Interviewer: The TIGR04540 family protein from *Streptococcus* offers a binder an awkward surface: a few greasy side chains and small polar ones, ringed by charges of both signs. How does a helical minibinder bury enough surface there without stranding a charge? Everything we say about binding comes from a structure prediction model, and no assay has tested it. These are the chains we start from.

Target: MSSIFDKYEYVAYPATVLTLTSELRVIIDDYREGKLDNREIEEIILFYANNNKEKLFDEDELNITVQRKLGKQRLNVLRNILKNNQK
Starting binder: SLERLERRLKRKKRVLRAMKEFYVEVIEENKEDEEEAEETGDWEEFKAKKAEAEGELEEIESLIEELKDEIKYLKREIREAKREEEREEHHHN

Predicted complex (target, then binder):
Amino acid sequence: MSSIFDKYEYVAYPATVLTLTSELRVIIDDYREGKLDNREIEEIILFYANNNKEKLFDEDELNITVQRKLGKQRLNVLRNILKNNQK
Amino acid sequence: SLERLERRLKRKKRVLRAMKEFYVEVIEENKEDEEEAEETGDWEEFKAKKAEAEGELEEIESLIEELKDEIKYLKREIREAKREEEREEHHHN
């Protein structure tokens, strides 16, 4: 019960942009299937944004590899979460 | 524990599937880039995109092989954990 990443066996610190993106695909698919609630996916996405920002972002934009590999529907989920938590 | 190992295996299989999908998507994107080059006549841009795609496929192939090895290891660990669990159920001495 130490962290949400331990609970679901997600990788908190993916080594590369590709491995980060594969985790994001799995995580967002779990959310869309109802296996994660809104609070849980928000916690995970914000963790990646704060602790893996050099892989998730290129300067102030989402990394182009993340954008291309997630696909439109998953990317919309990611962007909505990031936008709603821009403080 | 056996439960945690099985969760790890299930997750690794899902990550492997995602990586295999990335491979296919790079191939499909390169086909679309070629079709665009046919329409615009810009074959130099396509050559650059193809070189990038080839490098990305190499990286994805390497990650797929790593994931396959991790899955094989986890399957072995799970088999041993199940054998140990069965021995403990049948023994009190």

Designer: On the target, L18, T19, T21 and S22 make the low, mostly uncharged part of the site. R25, R68 and K69 add positive charge, while E9 and E23 add negative charge. The binder answers with two helices. On helix 1, R4, R8 and R11 face target E9, F22 lies among L18, T21, S22, R25 and K69, and E21 and E25 pair with R25. Helix 2 brings L63 onto L18 and T19, E59 onto L18, and E56 to K69.

Interviewer: Take V26T, on helix 1. What does the valine do beforehand?

Designer: Very little: V26 only grazes target K69. With threonine, computed binding goes up, so T26 joins the working design. T26 now hydrogen-bonds to K69, while binder R4 loses its packing on E9. The likely reason is polarity: threonine is about valine's size but brings a hydroxyl that can bond with the lysine.

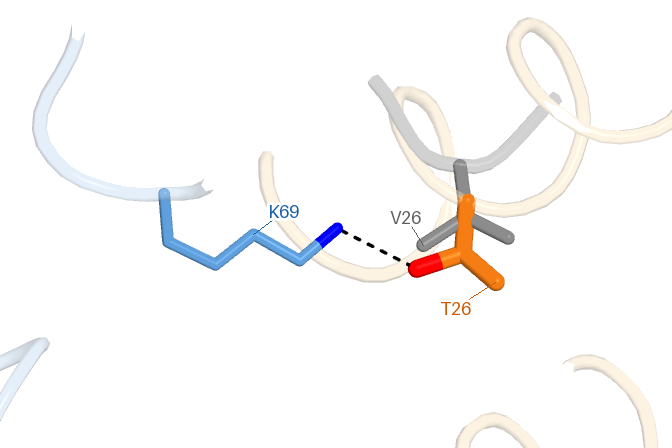
V26T in close-up, with the old side chain in gray, the new one in orange and target residue K69 in blue. Here and below, any dashes link polar atoms that lie close in one sampled model; the discussion ignores those that don't recur across predictions.

Interviewer: Next come M19K+E25K, both on helix 1. What is at stake?

Designer: M19 packs on target T19, and E25 forms a salt bridge with target R25. With both lysines in place, predicted affinity decreases sharply, and the working design keeps M19 and E25. The model no longer places either residue with confidence, so there are no new contacts to read. K25 would set like charge against R25, which probably hurts, but the pair can't tell us how much each substitution costs.

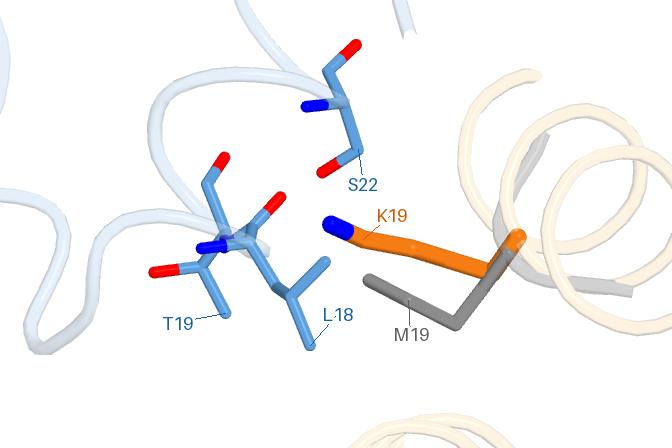
M19K, with the variant laid onto the earlier design's pose and target residues L18, T19 and S22 drawn.

Interviewer: K12A removes a positive charge from helix 1. Does K12 touch the target?

Designer: Not steadily. Even so, the modelled interface deteriorates, and K12 stays. A12 makes no steady contact either. Around it, R4 and R8 pack on target E9 and R11 hydrogen-bonds to E9's backbone, but R8 gives up its salt bridge with E9. That lost pairing may matter, though the contacts as a whole don't settle why the variant does worse.

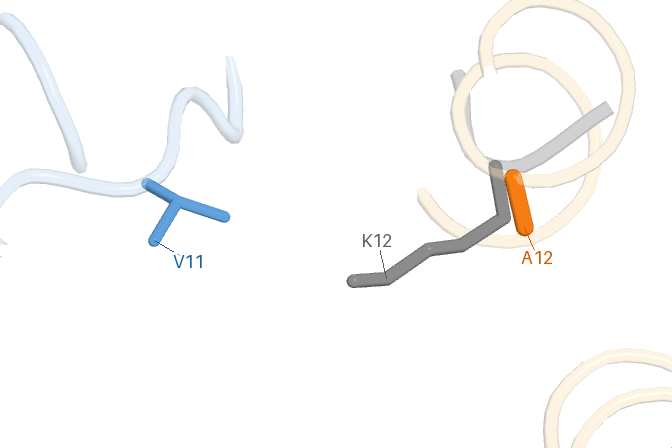
K12A in close-up, with target residue V11 drawn.

Interviewer: And E52A, on helix 2?

Designer: E52 has no steady partner on the target. Computed binding holds about level, and the glutamate is kept. A52 reaches nothing either, which fits a position that lies outside the contact surface.

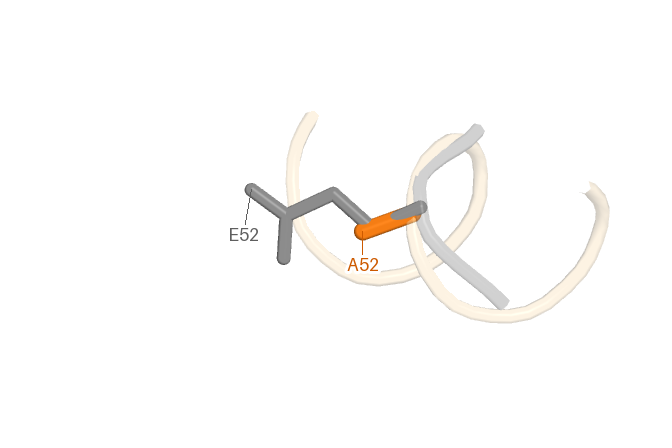
E52A in close-up, where no target residue is near enough to be drawn.

Interviewer: M19L+E59D changes both helices, and each substitution looks mild. What do the old residues hold?

Designer: M19 packs on target T19. E59 packs on L18 and hydrogen-bonds to T16. Predicted affinity decreases with the pair, so neither is carried forward. L19 packs on S22 instead of T19, while D59 only grazes L18 and has lost the bond to T16. Aspartate's shorter side chain may be part of the trouble, but this variant doesn't separate it from the leucine.

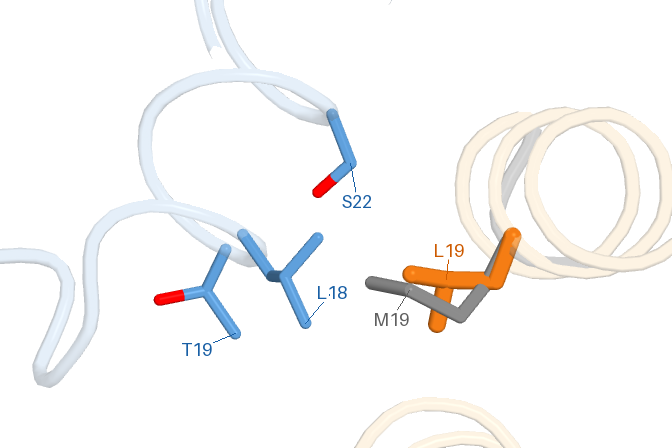
M19L in close-up, with target residues L18, T19 and S22 drawn.

Interviewer: R8K+F22S keeps the charge at one helix 1 position and shrinks the side chain at another. What does F22 touch by now?

Designer: It packs on target T21, S22, R25 and K69, and its backbone hydrogen-bonds to K69. R8 has its salt bridge with E9. Together the substitutions make computed binding go down steeply, and R8 and F22 remain. Neither new residue gets a confident placement. Serine is far too small to cover what phenylalanine covers, which is a plausible cause, although R8K can't be cleared of a share.

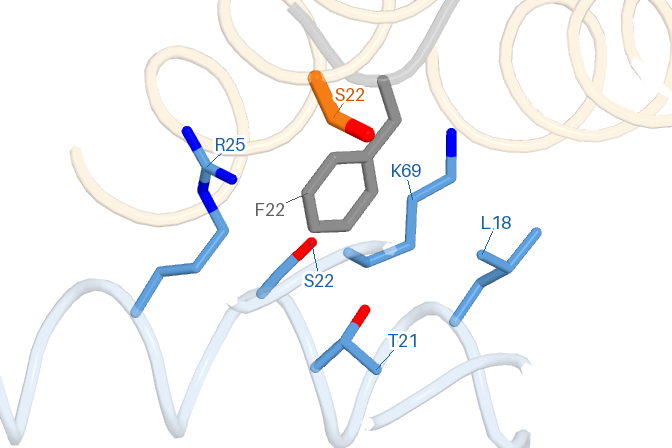
F22S in close-up, with target residues L18, T21, S22, R25 and K69 drawn.

Interviewer: Position 22 again, with a long side chain this time: F22R+L63M.

Designer: The phenylalanine's contacts are as before, and L63, on helix 2, packs on target L18 and T19. The modelled interface deteriorates badly, and the working design is unchanged. The model finds no trustworthy position for R22 or M63. Arginine has the length but brings positive charge towards R25 and K69, which probably repel it. How much L63M adds is unknown.

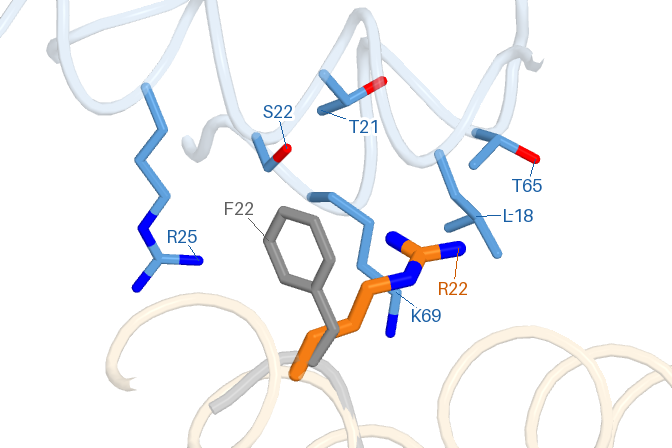
F22R, with the variant laid onto the earlier design's pose and target residues L18, T21, S22, R25, T65 and K69 drawn.

Interviewer: What about E61Q on helix 2, which drops a charge but keeps the shape?

Designer: E61 has no steady contact with the target. Predicted affinity barely moves, and the glutamate stays. Q61 finds no partner either, so the lost charge seems to have had little to act on.

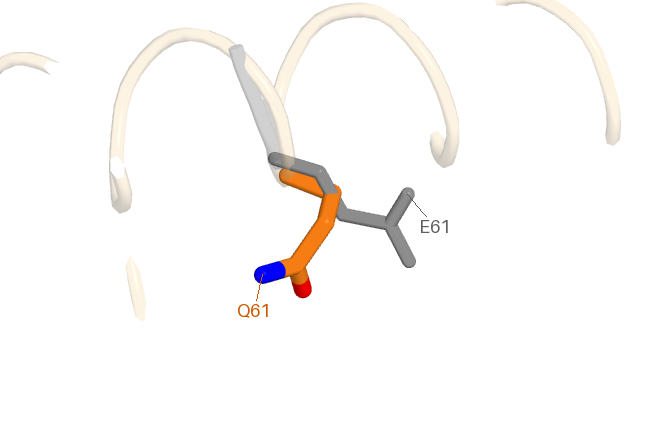
E61Q in close-up, where no target residue is near enough to be drawn.

Interviewer: E59D returns, now with L63N. Both sit on helix 2, facing the same part of the target.

Designer: Yes, around L18. E59 packs on it and bonds to T16, while L63 packs on L18 and T19. Computed binding goes down, and both old residues stay. D59 and N63 merely graze their former neighbors. Binder M19 and F22 pick up packing on L18, evidently without making good the loss. Asparagine is polar where leucine was greasy, a likely handicap beside L18, but the two substitutions again arrive together.

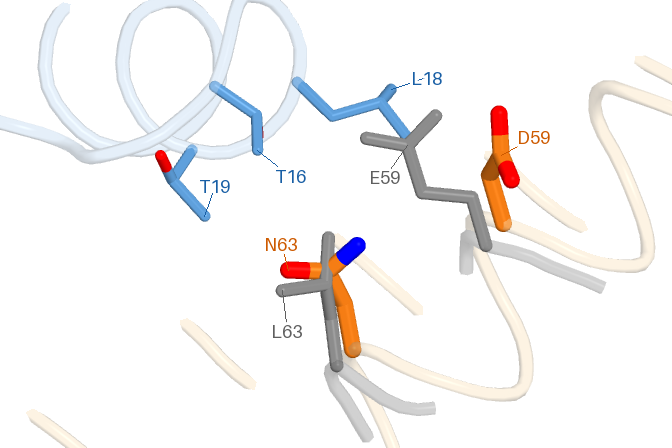
L63N and E59D in close-up, with target residues T16, L18 and T19 drawn.

Interviewer: Then would a larger greasy residue suit that spot? L63F is a single substitution.

Designer: It replaces the leucine that packs on target L18 and T19. The modelled interface deteriorates severely, and L63 is retained. F63 packs on T16 and T19 but no longer on L18. M19 gains packing on L18, and R11 loses its packing on E9. The ring is probably too bulky for the space leucine fills. Here the drop belongs to one substitution.

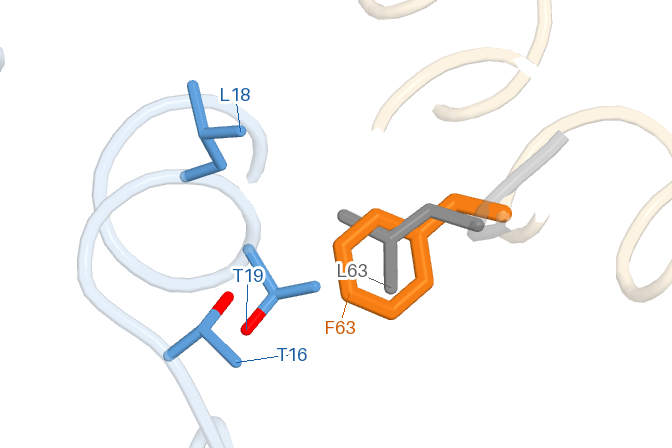
L63F in close-up, with target residues T16, L18 and T19 drawn.

Interviewer: F22D also stands alone. Could an acid work at 22, with R25 and K69 so close?

Designer: It's a fair thought, since F22 packs on both of them as well as on T21 and S22, and its backbone bonds to K69. Yet predicted affinity decreases drastically, and the phenylalanine stays. D22 has no confident placement. Aspartate offers a charge but little greasy surface, and the charge evidently doesn't make up for the missing ring.

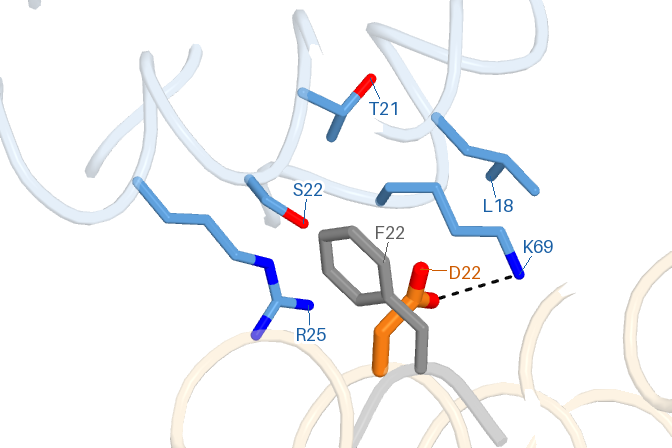
F22D in close-up, with target residues L18, T21, S22, R25 and K69 drawn.

Interviewer: R7K+A18V, both on helix 1. What are the old residues doing?

Designer: Not much. R7 grazes target E9, and A18 grazes S22 and R25. With the pair, the modelled interface improves, and both substitutions enter the working design. Binder K7 packs on E9 and hydrogen-bonds to the backbone of the target's own K7. V18 packs on S22 and R25. Nearby, R11 bonds to E9's backbone and F22 packs on L18, while R14 loses its packing on V26. Valine's extra bulk probably helps fill the gap over S22, but the gain belongs to the pair.

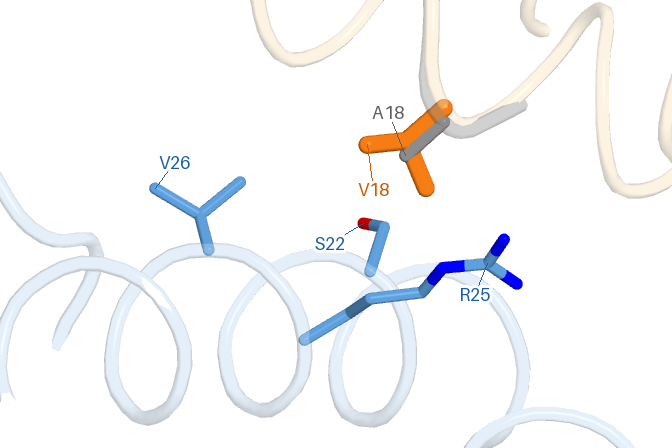
A18V in close-up, with target residues S22, R25 and V26 drawn.

Interviewer: K7I+M19L puts a greasy residue at that new lysine and tries leucine at 19 again.

Designer: K7 has the contacts just described, and M19 packs on target T19. Computed binding is essentially unchanged, so K7 and M19 are kept. I7 still packs on E9 but loses the hydrogen bond. L19 grazes S22 and lets go of T19. Elsewhere, R4 bonds to the backbone of D6, and E56 packs on L18. Those gains may offset the losses.

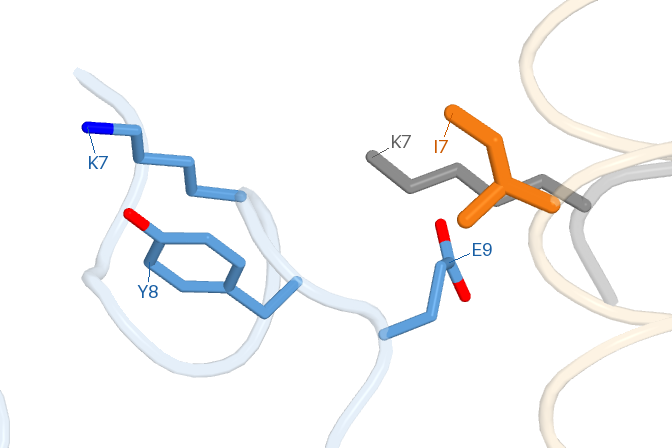
K7I in close-up, with target residues K7, Y8 and E9 drawn.

Interviewer: G55A, on helix 2?

Designer: G55 makes no steady contact with the target. Predicted affinity stays where it was, and the glycine remains. A55 touches nothing on the target either, and one added methyl group that faces no partner has little to change.

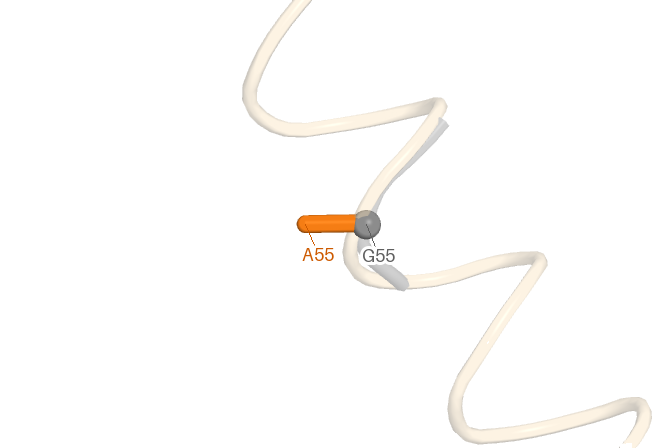
G55A in close-up, where no target residue is near enough to be drawn.

Interviewer: K10R+R11I looks riskier. Doesn't R11 do a lot of work on helix 1?

Designer: It does: it packs on target E9 and Y10, hydrogen-bonds to E9's backbone and forms a salt bridge with E23. K10 has no steady contact. Still, computed binding goes up, and both substitutions are carried forward. R10 forms a salt bridge with E9, and I11 keeps its packing there. R14 now bonds to E9's backbone, pairs with E23 and packs on V26, having left D30 and the neighborhood of K35. R4 loses its salt bridge with E9. It seems that R10 and R14 take over R11's polar work, leaving position 11 free to be greasy. The pair can't be split.

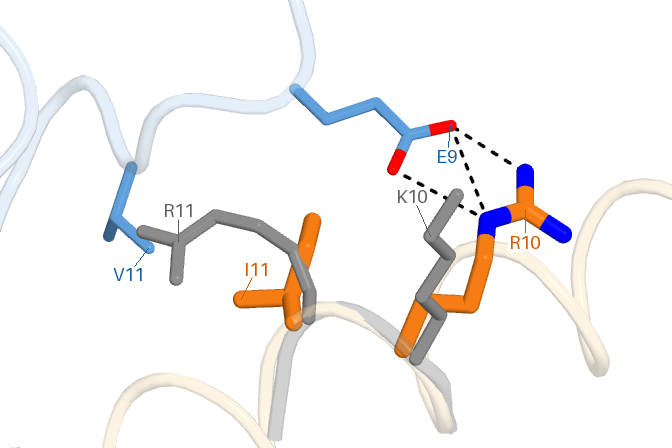
R11I and K10R, with the old binder laid onto the new pose and target residues E9 and V11 drawn.

Interviewer: L67A+R87I, on helix 2?

Designer: Neither L67 nor R87 has a steady target contact. The modelled interface is about as good as before, and the old residues stay. A67 and I87 reach nothing on the target, though binder I60 loses its packing on L18. That loss appears to cost little here.

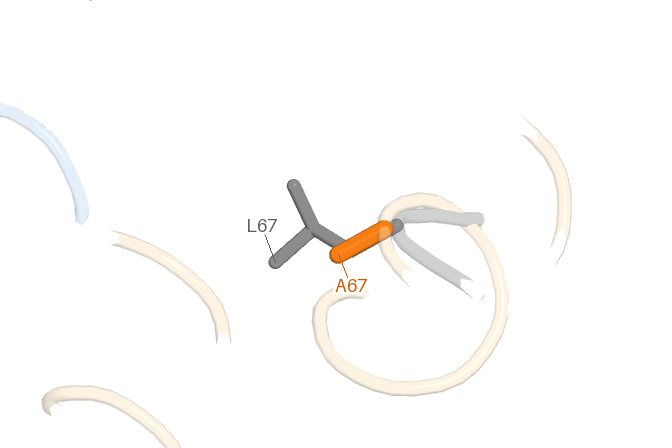
L67A in close-up, where no target residue is near enough to be drawn.

Interviewer: And K82R+E86G, further along the same helix?

Designer: K82 and E86 have no steady contact with the target. Predicted affinity is flat, and neither substitution is kept. R82 and G86 don't meet the target either, so the interface has little to register.

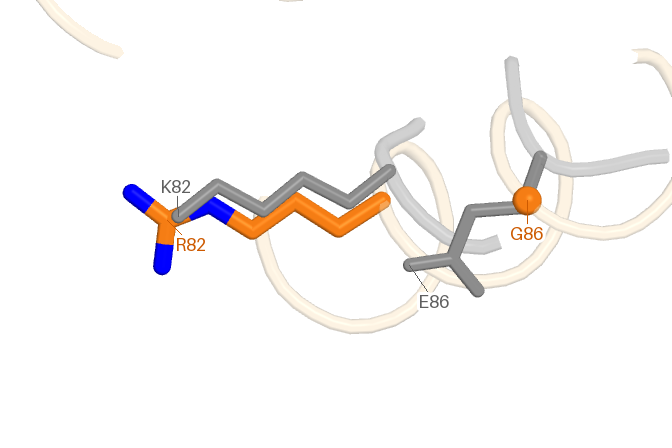
K82R and E86G in close-up, where no target residue is near enough to be drawn.

Interviewer: Where does that leave the working design?

Designer: The best design is the one carrying R7K+K10R+R11I+A18V+V26T. Its computed binding is far above the starting design's, and the model is confident of its interface.

Final design: SLERLEKRLRIKKRVLRVMKEFYVETIEENKEDEEEAEETGDWEEFKAKKAEAEGELEEIESLIEELKDEIKYLKREIREAKREEEREEHHHN

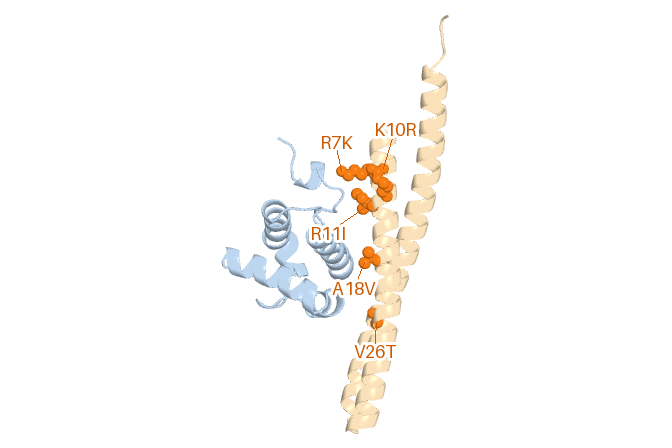
The whole final complex, with the target in pale blue, the binder in pale orange and the side chains that differ from the start as orange spheres.

Interviewer: So what does this target want from a binder?

Designer: The predictions favor a greasy center with charges matched around it. Position 22 wants phenylalanine, over L18, T21, S22, R25 and K69. Aspartate alone ruins the modelled interface, and serine and arginine fail in company. Position 63 wants leucine against L18 and T19: phenylalanine is too much, and asparagine and methionine do badly in pairs. Keeping E59 looks wise, since both variants with aspartate there do worse, though never by that change alone. M19 suits its place, but leucine may be tolerated.

Around that center, charge should meet its opposite. R10 and R14 answer E9 and E23, while E21, E25, E29 and E56 answer R25, R68 and K69. Of those acids only E25 is tested, and only alongside M19K. Threonine at 26 gives K69 a polar partner, and valine at 18 probably fills space over S22.

What to avoid is a charge or a small side chain in place of F22, or extra bulk at 63. Changes at 52, 55 and 61 hardly register. But a residue without contacts isn't always free to change: K12A does worse, and the contacts don't fully say why.